# Fitting a minibinder to a DUF5659 protein

How can a small helical protein cover greasy side chains on exposed strands while also satisfying the backbone and polar groups around them? That is the problem posed by this site on a DUF5659 domain-containing protein from Arcobacteraceae. Nothing here was made or tested: structures and outcomes alike are computed.

Target: MNNKTTHLINILTQLLDGKKLSSIDIRASNSNQYFCTIKNNGIELIEVIKPNLTNRGYHLERRLNLSDDNLKKAKQYLDKLKGIV

Starting binder: NNKKKLSKKEFKRIFREFLRKTYPKMKDKEADEFIQEFYESFKGNNEVTLEELEKWFARQQQQ

The two are predicted to dock like this:
Amino acid sequence: MNNKTTHLINILTQLLDGKKLSSIDIRASNSNQYFCTIKNNGIELIEVIKPNLTNRGYHLERRLNLSDDNLKKAKQYLDKLKGIV
Amino acid sequence: NNKKKLSKKEFKRIFREFLRKTYPKMKDKEADEFIQEFYESFKGNNEVTLEELEKWFARQQQQ
């Protein structure tokens, strides 16, 4: 399992667990690429602009849209990433 | 779908106007850095339509 797939599984699992995530919560360079990949697979994220804890700059906080369709899509994508069909 | 896709320049201009209205305490440098990062993450640099961007802005207002 490659590094990108490991990050995607981790992020999707946390989002499905109801967590709010941002690039600061992901220990990977260019972590926004993983949120982009999730969205490109048809999964809707609610994204909110938040100030950084340092009060210098801003970031996006993301959580899953909780509609039944979106949760189904997210679970299906997670299963695909894990190799479960 | 007949929605016009935005150039990078148009995206940044429209996004900056939104930030100036909605986050007036955000400094210009902070806005520029945020917009650049967000552009790279929005649909993987696939071209974005005005409709998509306006829907995103509307969600920010609802929080």

The target offers I49, Y58 and L60 on its strands, beside a helical surface bearing N32, C36, K39 and N40. All mutations are in the 63-residue binder. Each mutant is built on and compared with the reference, the best design so far.

## N2->L and G44->S

Loop residue N2 has no steady target contact, and G44 in helix 2 only grazes target C36 and N40. Suppose N2->L and G44->S were introduced. What would happen to binding?

Prediction: It would likely improve, and this mutant becomes the reference. The S44 backbone hydrogen-bonds to target N40, and binder N45 gains bonds to target K39 and the C36 backbone, though binder E37 and S41 lose packing against target N32. L2 makes no steady contact, so serine is the likelier contributor, but neither mutation is isolated.

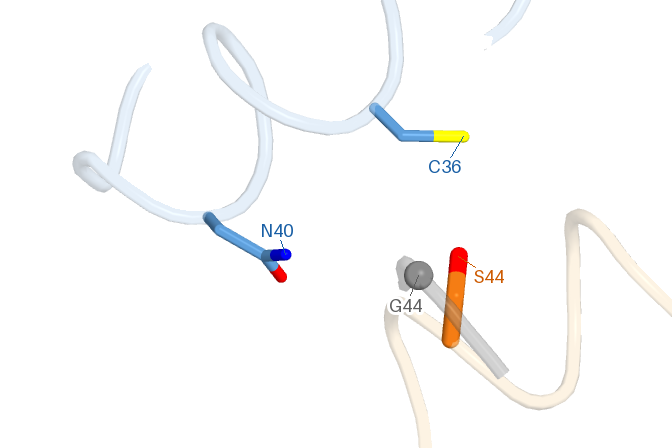
G44->S near target C36 and N40, with the old residue gray, the new one orange and target residues blue. Each close-up shows one of several predicted models, with close polar atoms joined by dashes; the text goes by what most predictions agree on, which may be fewer bonds.

## F34->I, R59->M and Q60->F

F34 in helix 2 rests against target I49, Y58, H59 and L60. In helix 3, R59 skims target E44, and Q60 skims target E47, V48 and I49. Is there any binding benefit from F34->I, R59->M and Q60->F?

Prediction: None. They are a large liability. The complex cannot be modelled reliably, so no contacts point to a culprit.

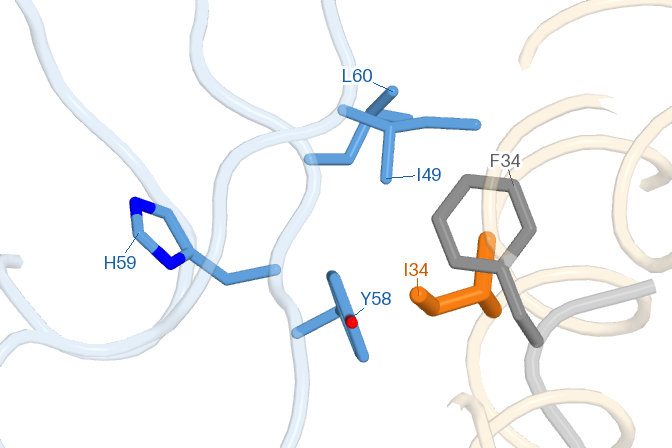
F34->I with target I49, Y58, H59 and L60.

## S44->D

Binder S44 bonds through its backbone to target N40. Does S44->D improve binding, or is it a liability?

Prediction: It's a liability. D44 only brushes target N40, and binder N45 loses its bonds to target C36 and K39. Some packing appears elsewhere, but the carboxylate seems to unsettle this end of helix 2.

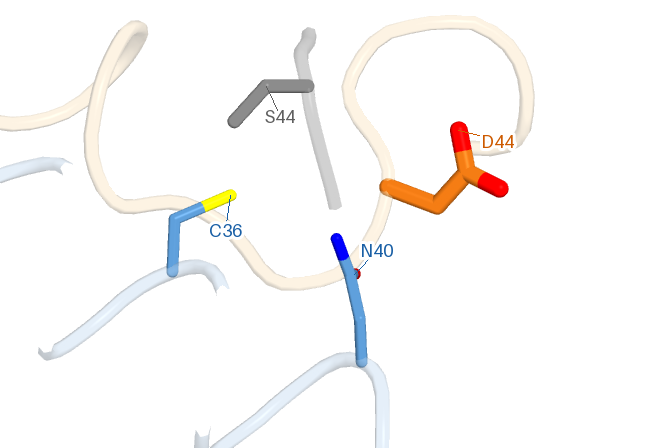
S44->D beside target C36 and N40.

## E37->R, S44->N and Q63->A

In helix 2, E37 hydrogen-bonds to target N32 and S44 to target N40. The terminal Q63 leans on target V48. What would E37->R, S44->N and Q63->A do to binding?

Prediction: It would probably weaken greatly, with no dependable binding arrangement. Reversing the charge at 37 near target R62 is one possible cause among the three.

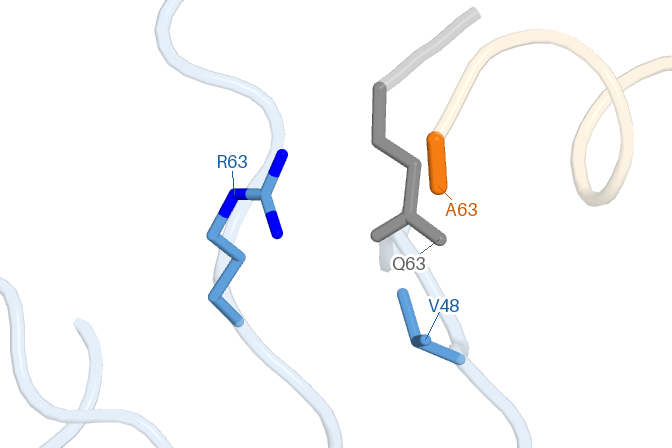
Q63->A near target V48 and R63.

## W56->F

W56 in helix 3 hydrogen-bonds to target E47 and lies against target I49 and L60. Is there any binding benefit from W56->F?

Prediction: No benefit, no harm, and the reference stands. Phenylalanine cannot donate the hydrogen bond, but touches all the same residues, while binder Q60 gains a bond to the target I49 backbone. Aromatic coverage may matter more here than the indole NH.

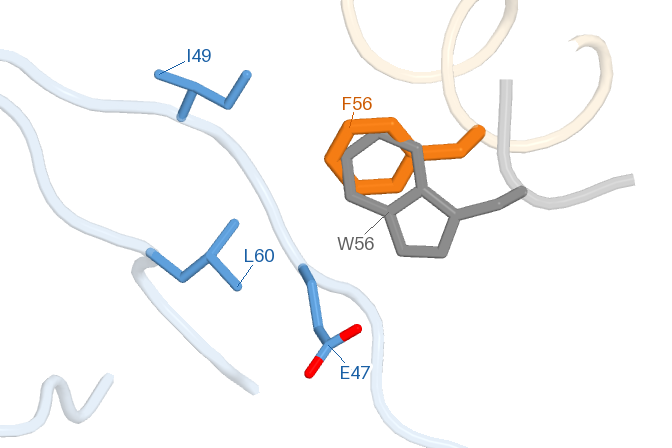
W56->F against target E47, I49 and L60.

## K25->Y, E37->A and Q60->M

Loop residue K25 grazes target Y58, E37 bonds to target N32, and Q60 lies lightly along target E47 to I49. Do K25->Y, E37->A and Q60->M improve binding, or are they a liability?

Prediction: They are a severe liability, leaving the binder's placement uncertain. Removing hydrogen-bonding groups at 37 and 60 could contribute, but the effects cannot be separated.

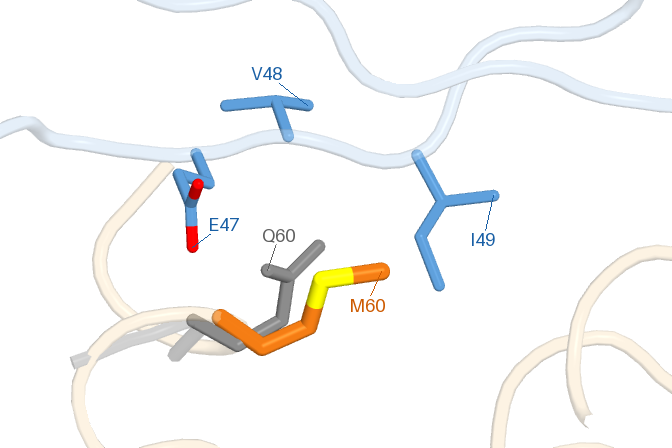
Q60->M, laid onto the earlier design's pose, with target E47, V48 and I49.

## L19->W and Y23->F

L19 in helix 1 just reaches target I49, and Y23 in the following loop sits against it. Suppose L19->W and Y23->F were introduced. How would binding respond?

Prediction: It would probably weaken sharply, and no trustworthy complex emerges. Tryptophan's bulk might crowd the binder's own helices, though this pair alone cannot show that.

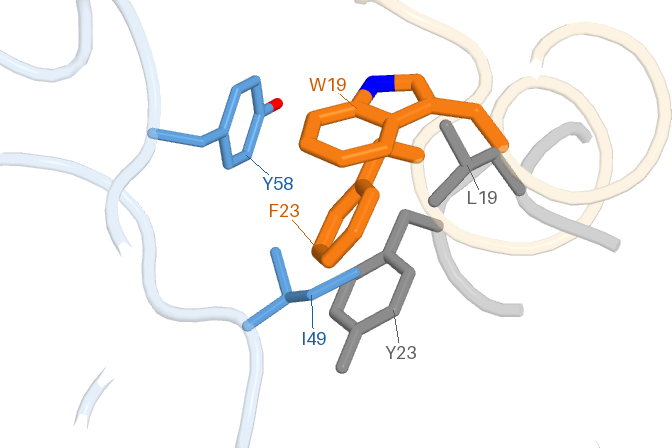
Y23->F and L19->W near target I49 and Y58.

## Y23->M and N45->Q

Y23 contacts target I49. N45 in helix 2 nestles against target C36 and K39, hydrogen-bonding to K39, N40 and the C36 backbone. Is there any binding benefit from Y23->M and N45->Q?

Prediction: None. The pair is a liability. M23 reaches both target I49 and Y58, but Q45 keeps only its packing with target K39 and its bond to N40. The thinner polar network may outweigh methionine's added reach.

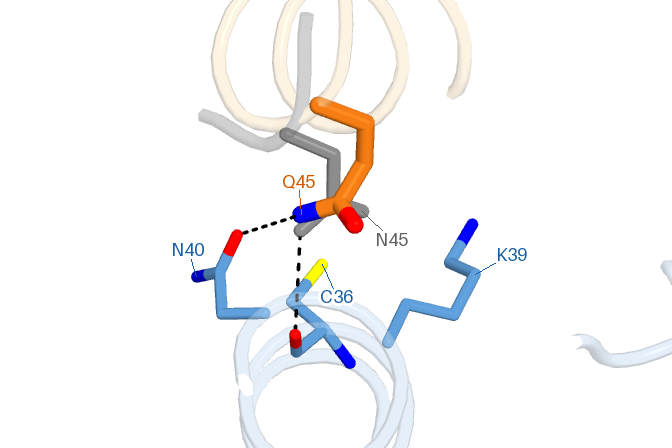
N45->Q with target C36, K39 and N40.

## N45->Q

Binder N45 links target C36, K39 and N40. Does N45->Q alone improve binding, or is it a liability?

Prediction: It's a liability. Q45 still touches target C36 and bonds to K39, but the bonds to N40 and the C36 backbone disappear. The extra methylene probably carries the amide past its best position.

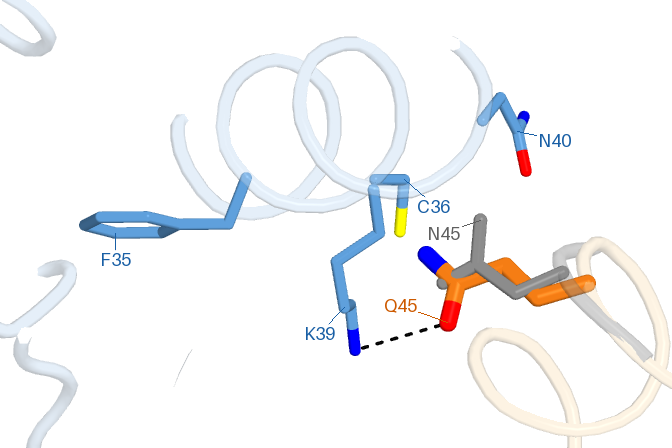
N45->Q among target F35, C36, K39 and N40.

## Q60->F

Binder Q60 makes only glancing contact with target E47, V48 and I49. Suppose Q60->F were introduced alone. What would happen to binding?

Prediction: It would probably weaken. The ring settles against target V48 and I49, but binder N45 loses its hydrogen bonds to target C36, K39 and N40. A bulky ring here may shift the binder at that patch's expense.

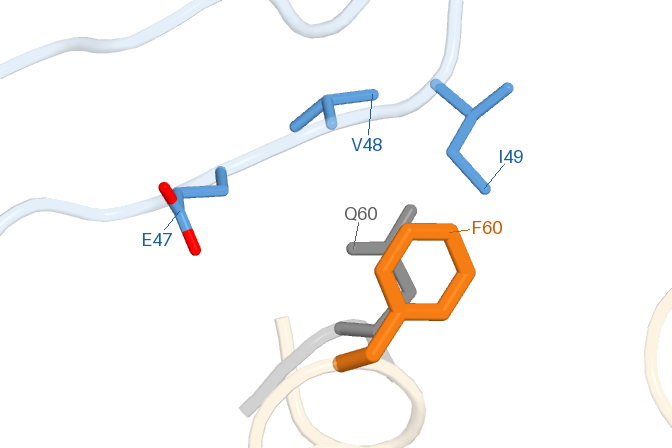
Q60->F alongside target E47, V48 and I49.

## Y23->F

The ring of binder Y23 rests on target I49. Is there any binding benefit from Y23->F alone?

Prediction: Yes, a predicted benefit, and this becomes the reference. F23 keeps the same partner, so contacts do not explain the gain. Shedding a hydroxyl may suit the nonpolar surroundings. The result also implicates L19->W in the earlier pairing.

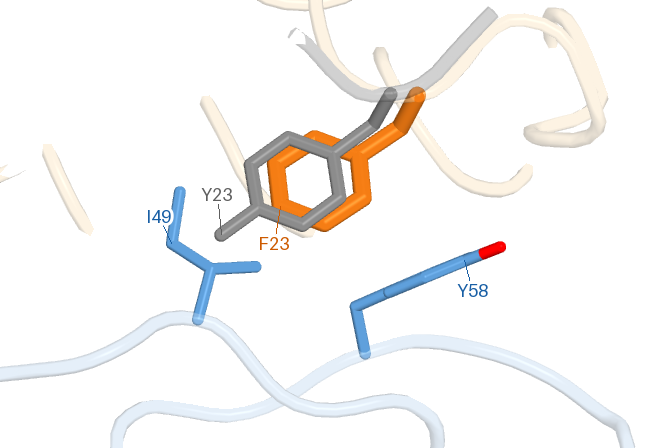
Y23->F near target I49 and Y58.

## L19->R and F38->L

L19 lies at the fringe of target I49, while F38 in helix 2 presses against target L60. Do L19->R and F38->L improve binding, or are they a liability?

Prediction: They are a major liability, and the binder finds no convincing position. Either a charge among hydrophobic residues or reduced coverage of target L60 could be responsible.

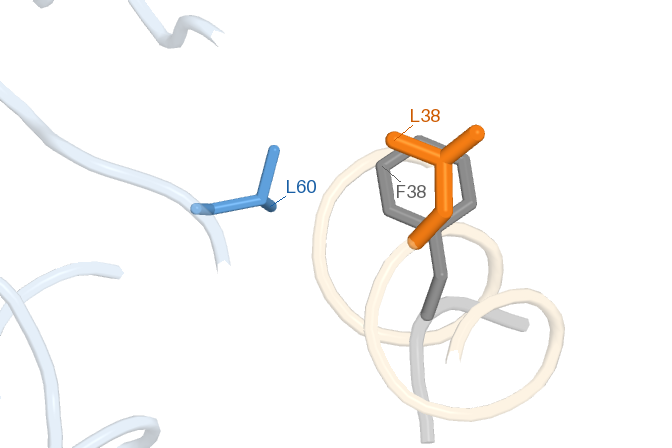
F38->L beside target L60.

## F38->V and Q60->L

F38 covers target L60, and in this reference binder Q60 hydrogen-bonds to the target E47 backbone. What would F38->V and Q60->L do to binding?

Prediction: It would probably weaken greatly, with no reliable docked structure. Valine has less reach than phenylalanine, and leucine's side chain cannot hydrogen-bond. Either loss might matter.

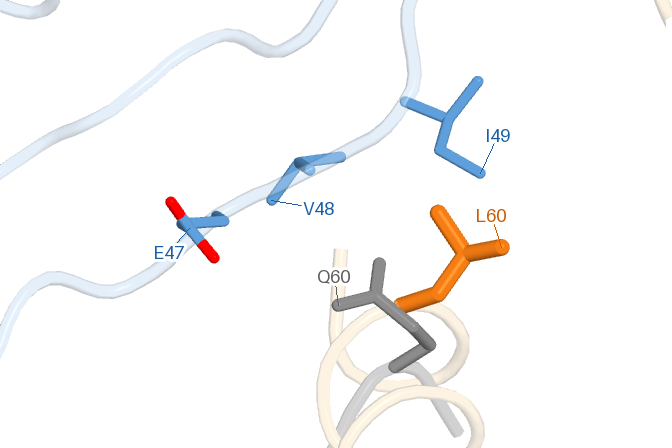
Q60->L, laid onto the earlier design's pose, with target E47, V48 and I49.

## Q60->E

Binder Q60 bonds to the backbone of target E47. Is there any binding benefit from Q60->E?

Prediction: Yes, a predicted benefit, making this the reference. E60 lies against target V48 and I49 and bonds to the I49 backbone instead. A carboxylate can accept a hydrogen bond from an exposed backbone NH, which plausibly fastens helix 3 to the strand.

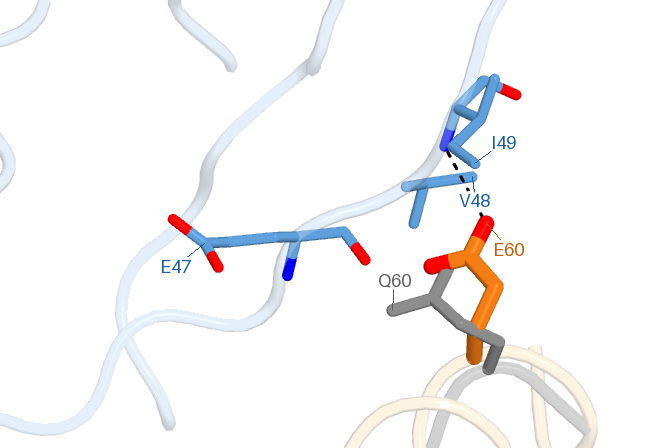
Q60->E next to target E47, V48 and I49.

## F34->I, E60->Q and Q62->A

F34 contacts target I49, Y58, H59 and L60. E60 touches target V48 and bonds to the I49 backbone, while Q62 in helix 3 has no steady partner. Do F34->I, E60->Q and Q62->A improve binding, or are they a liability?

Prediction: They improve binding, and all three enter the reference. I34 gives up target Y58 but keeps the rest, Q60 retains the I49 backbone bond, and A62 stays unengaged. Binder F15 now reaches target I49, and binder E37 bonds to target S23 and pairs with R62. Binder S44 and N45 lose their bonds to target N40 and C36, respectively. The smaller isoleucine may let the binder reseat, but credit belongs to the set.

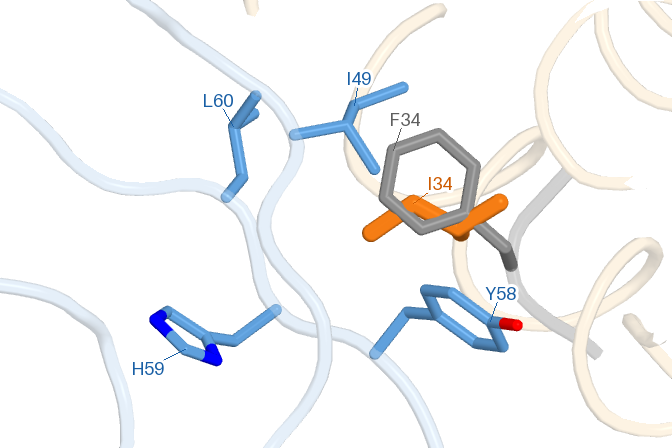
F34->I against target I49, Y58, H59 and L60.

## E37->N, N45->Q and R59->V

E37 bonds to target S23 and N32, touches L60 and forms a salt bridge with R62. N45 bonds to target K39, and R59 has no steady contact. Suppose E37->N, N45->Q and R59->V were introduced. What would happen to binding?

Prediction: It would probably weaken greatly. The shorter, neutral N37 loses the salt bridge and hydrogen bonds, Q45 bonds to the target K39 backbone, and V59 merely skims target I46 to V48. Binder I34 slips off target H59 and L60. Losing glutamate looks costly, though it is not isolated.

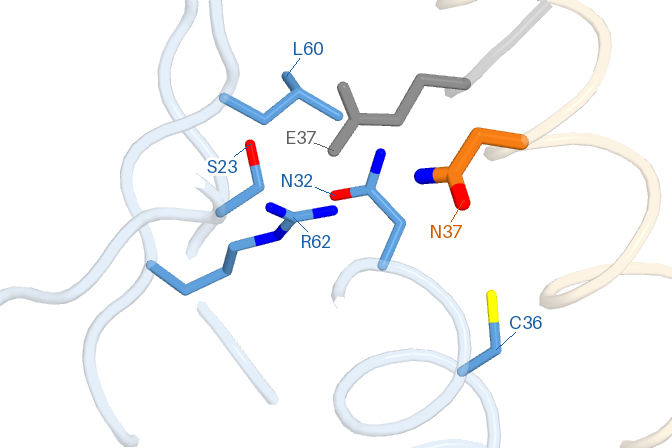
E37->N with target S23, N32, C36, L60 and R62.

## E30->A and N45->Q

E30 in helix 2 lies against target G57 and Y58, bonding to the G57 backbone. N45 bonds to target K39. Is there any binding benefit from E30->A and N45->Q?

Prediction: None. They are a large liability. A30 only grazes target Y58, Q45 touches target K39 without bonding, and binder I34 trades target L60 for Y58. Polar anchors at both ends of the helix are lost, and either could explain the drop.

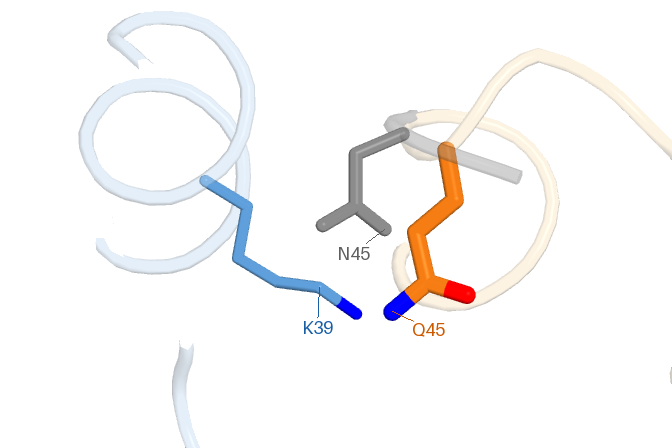
N45->Q beside target K39.

## N45->Q

In this reference, binder N45 rests against target K39 and hydrogen-bonds to it. Does N45->Q alone improve binding here, or is it a liability?

Prediction: It's a large liability. Q45 bonds to the backbone of target K39 and I43, while binder I34 loses target L60. The longer side chain may displace helix 2. It could account for much of the loss in the previous two mutants, leaving the importance of E30 and E37 uncertain.

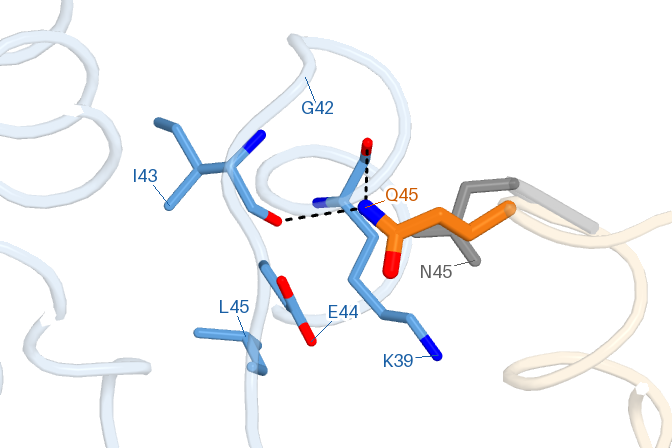
N45->Q near target K39, G42, I43, E44 and L45.

## F42->M and Q63->L

F42 in helix 2 just brushes target K39, and Q63 rests on target V48. What would F42->M and Q63->L do to binding?

Prediction: It would probably weaken greatly. M42 grazes target C36 and K39, and L63 keeps target V48. Elsewhere contacts rearrange: binder F15 leaves target I49, I34 trades target L60 for Y58, and S41 swaps target E47 for N32 and R62. F42 may support the binder's fold, but neither mutation is tested alone.

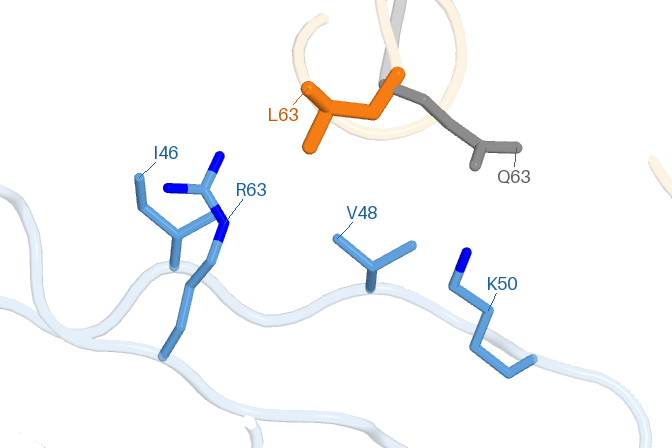
Q63->L with target I46, V48, K50 and R63.

## The best design

The best design comes from the F34->I, E60->Q and Q62->A mutant and also carries N2->L, Y23->F and G44->S. It is predicted to bind far better than the start, with a confidently modelled interface.

Final binder: NLKKKLSKKEFKRIFREFLRKTFPKMKDKEADEIIQEFYESFKSNNEVTLEELEKWFARQQAQ

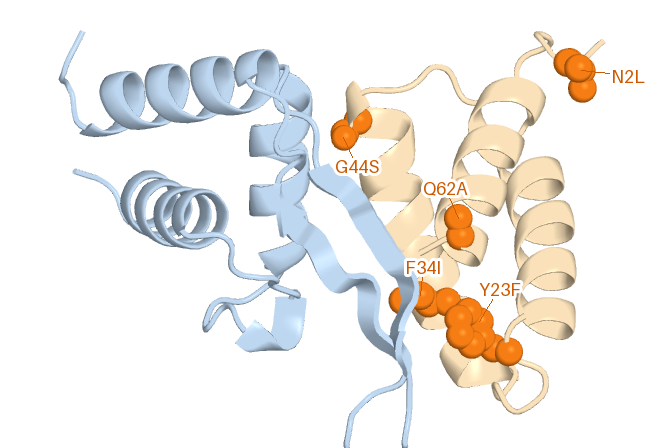
The final complex, with the target pale blue, the binder pale orange and side chains that differ from the start as orange spheres.

## What this target wants

The predictions favor hydrophobic coverage of target I49, Y58 and L60 by binder F15, F23, M26, I34 and F38, plus an aromatic residue at 56. Phenylalanine beats tyrosine at 23 and roughly matches tryptophan at 56.

Around that patch they favor precisely placed polar groups: a short asparagine at binder 45 for target K39, and glutamine or glutamate at 60 for the target I49 backbone. The best model also uses binder E30 for the target G57 backbone, E37 for target S23, N32 and R62, and S41 for target K39 and E47, with a small serine at 44 against target C36.

They disfavor glutamine at 45, aspartate at 44 and phenylalanine at 60, each unfavorable alone, and probably tryptophan at 19. Replacing E30, E37, F38 or F42 also looks risky, although that evidence comes only from combined mutations.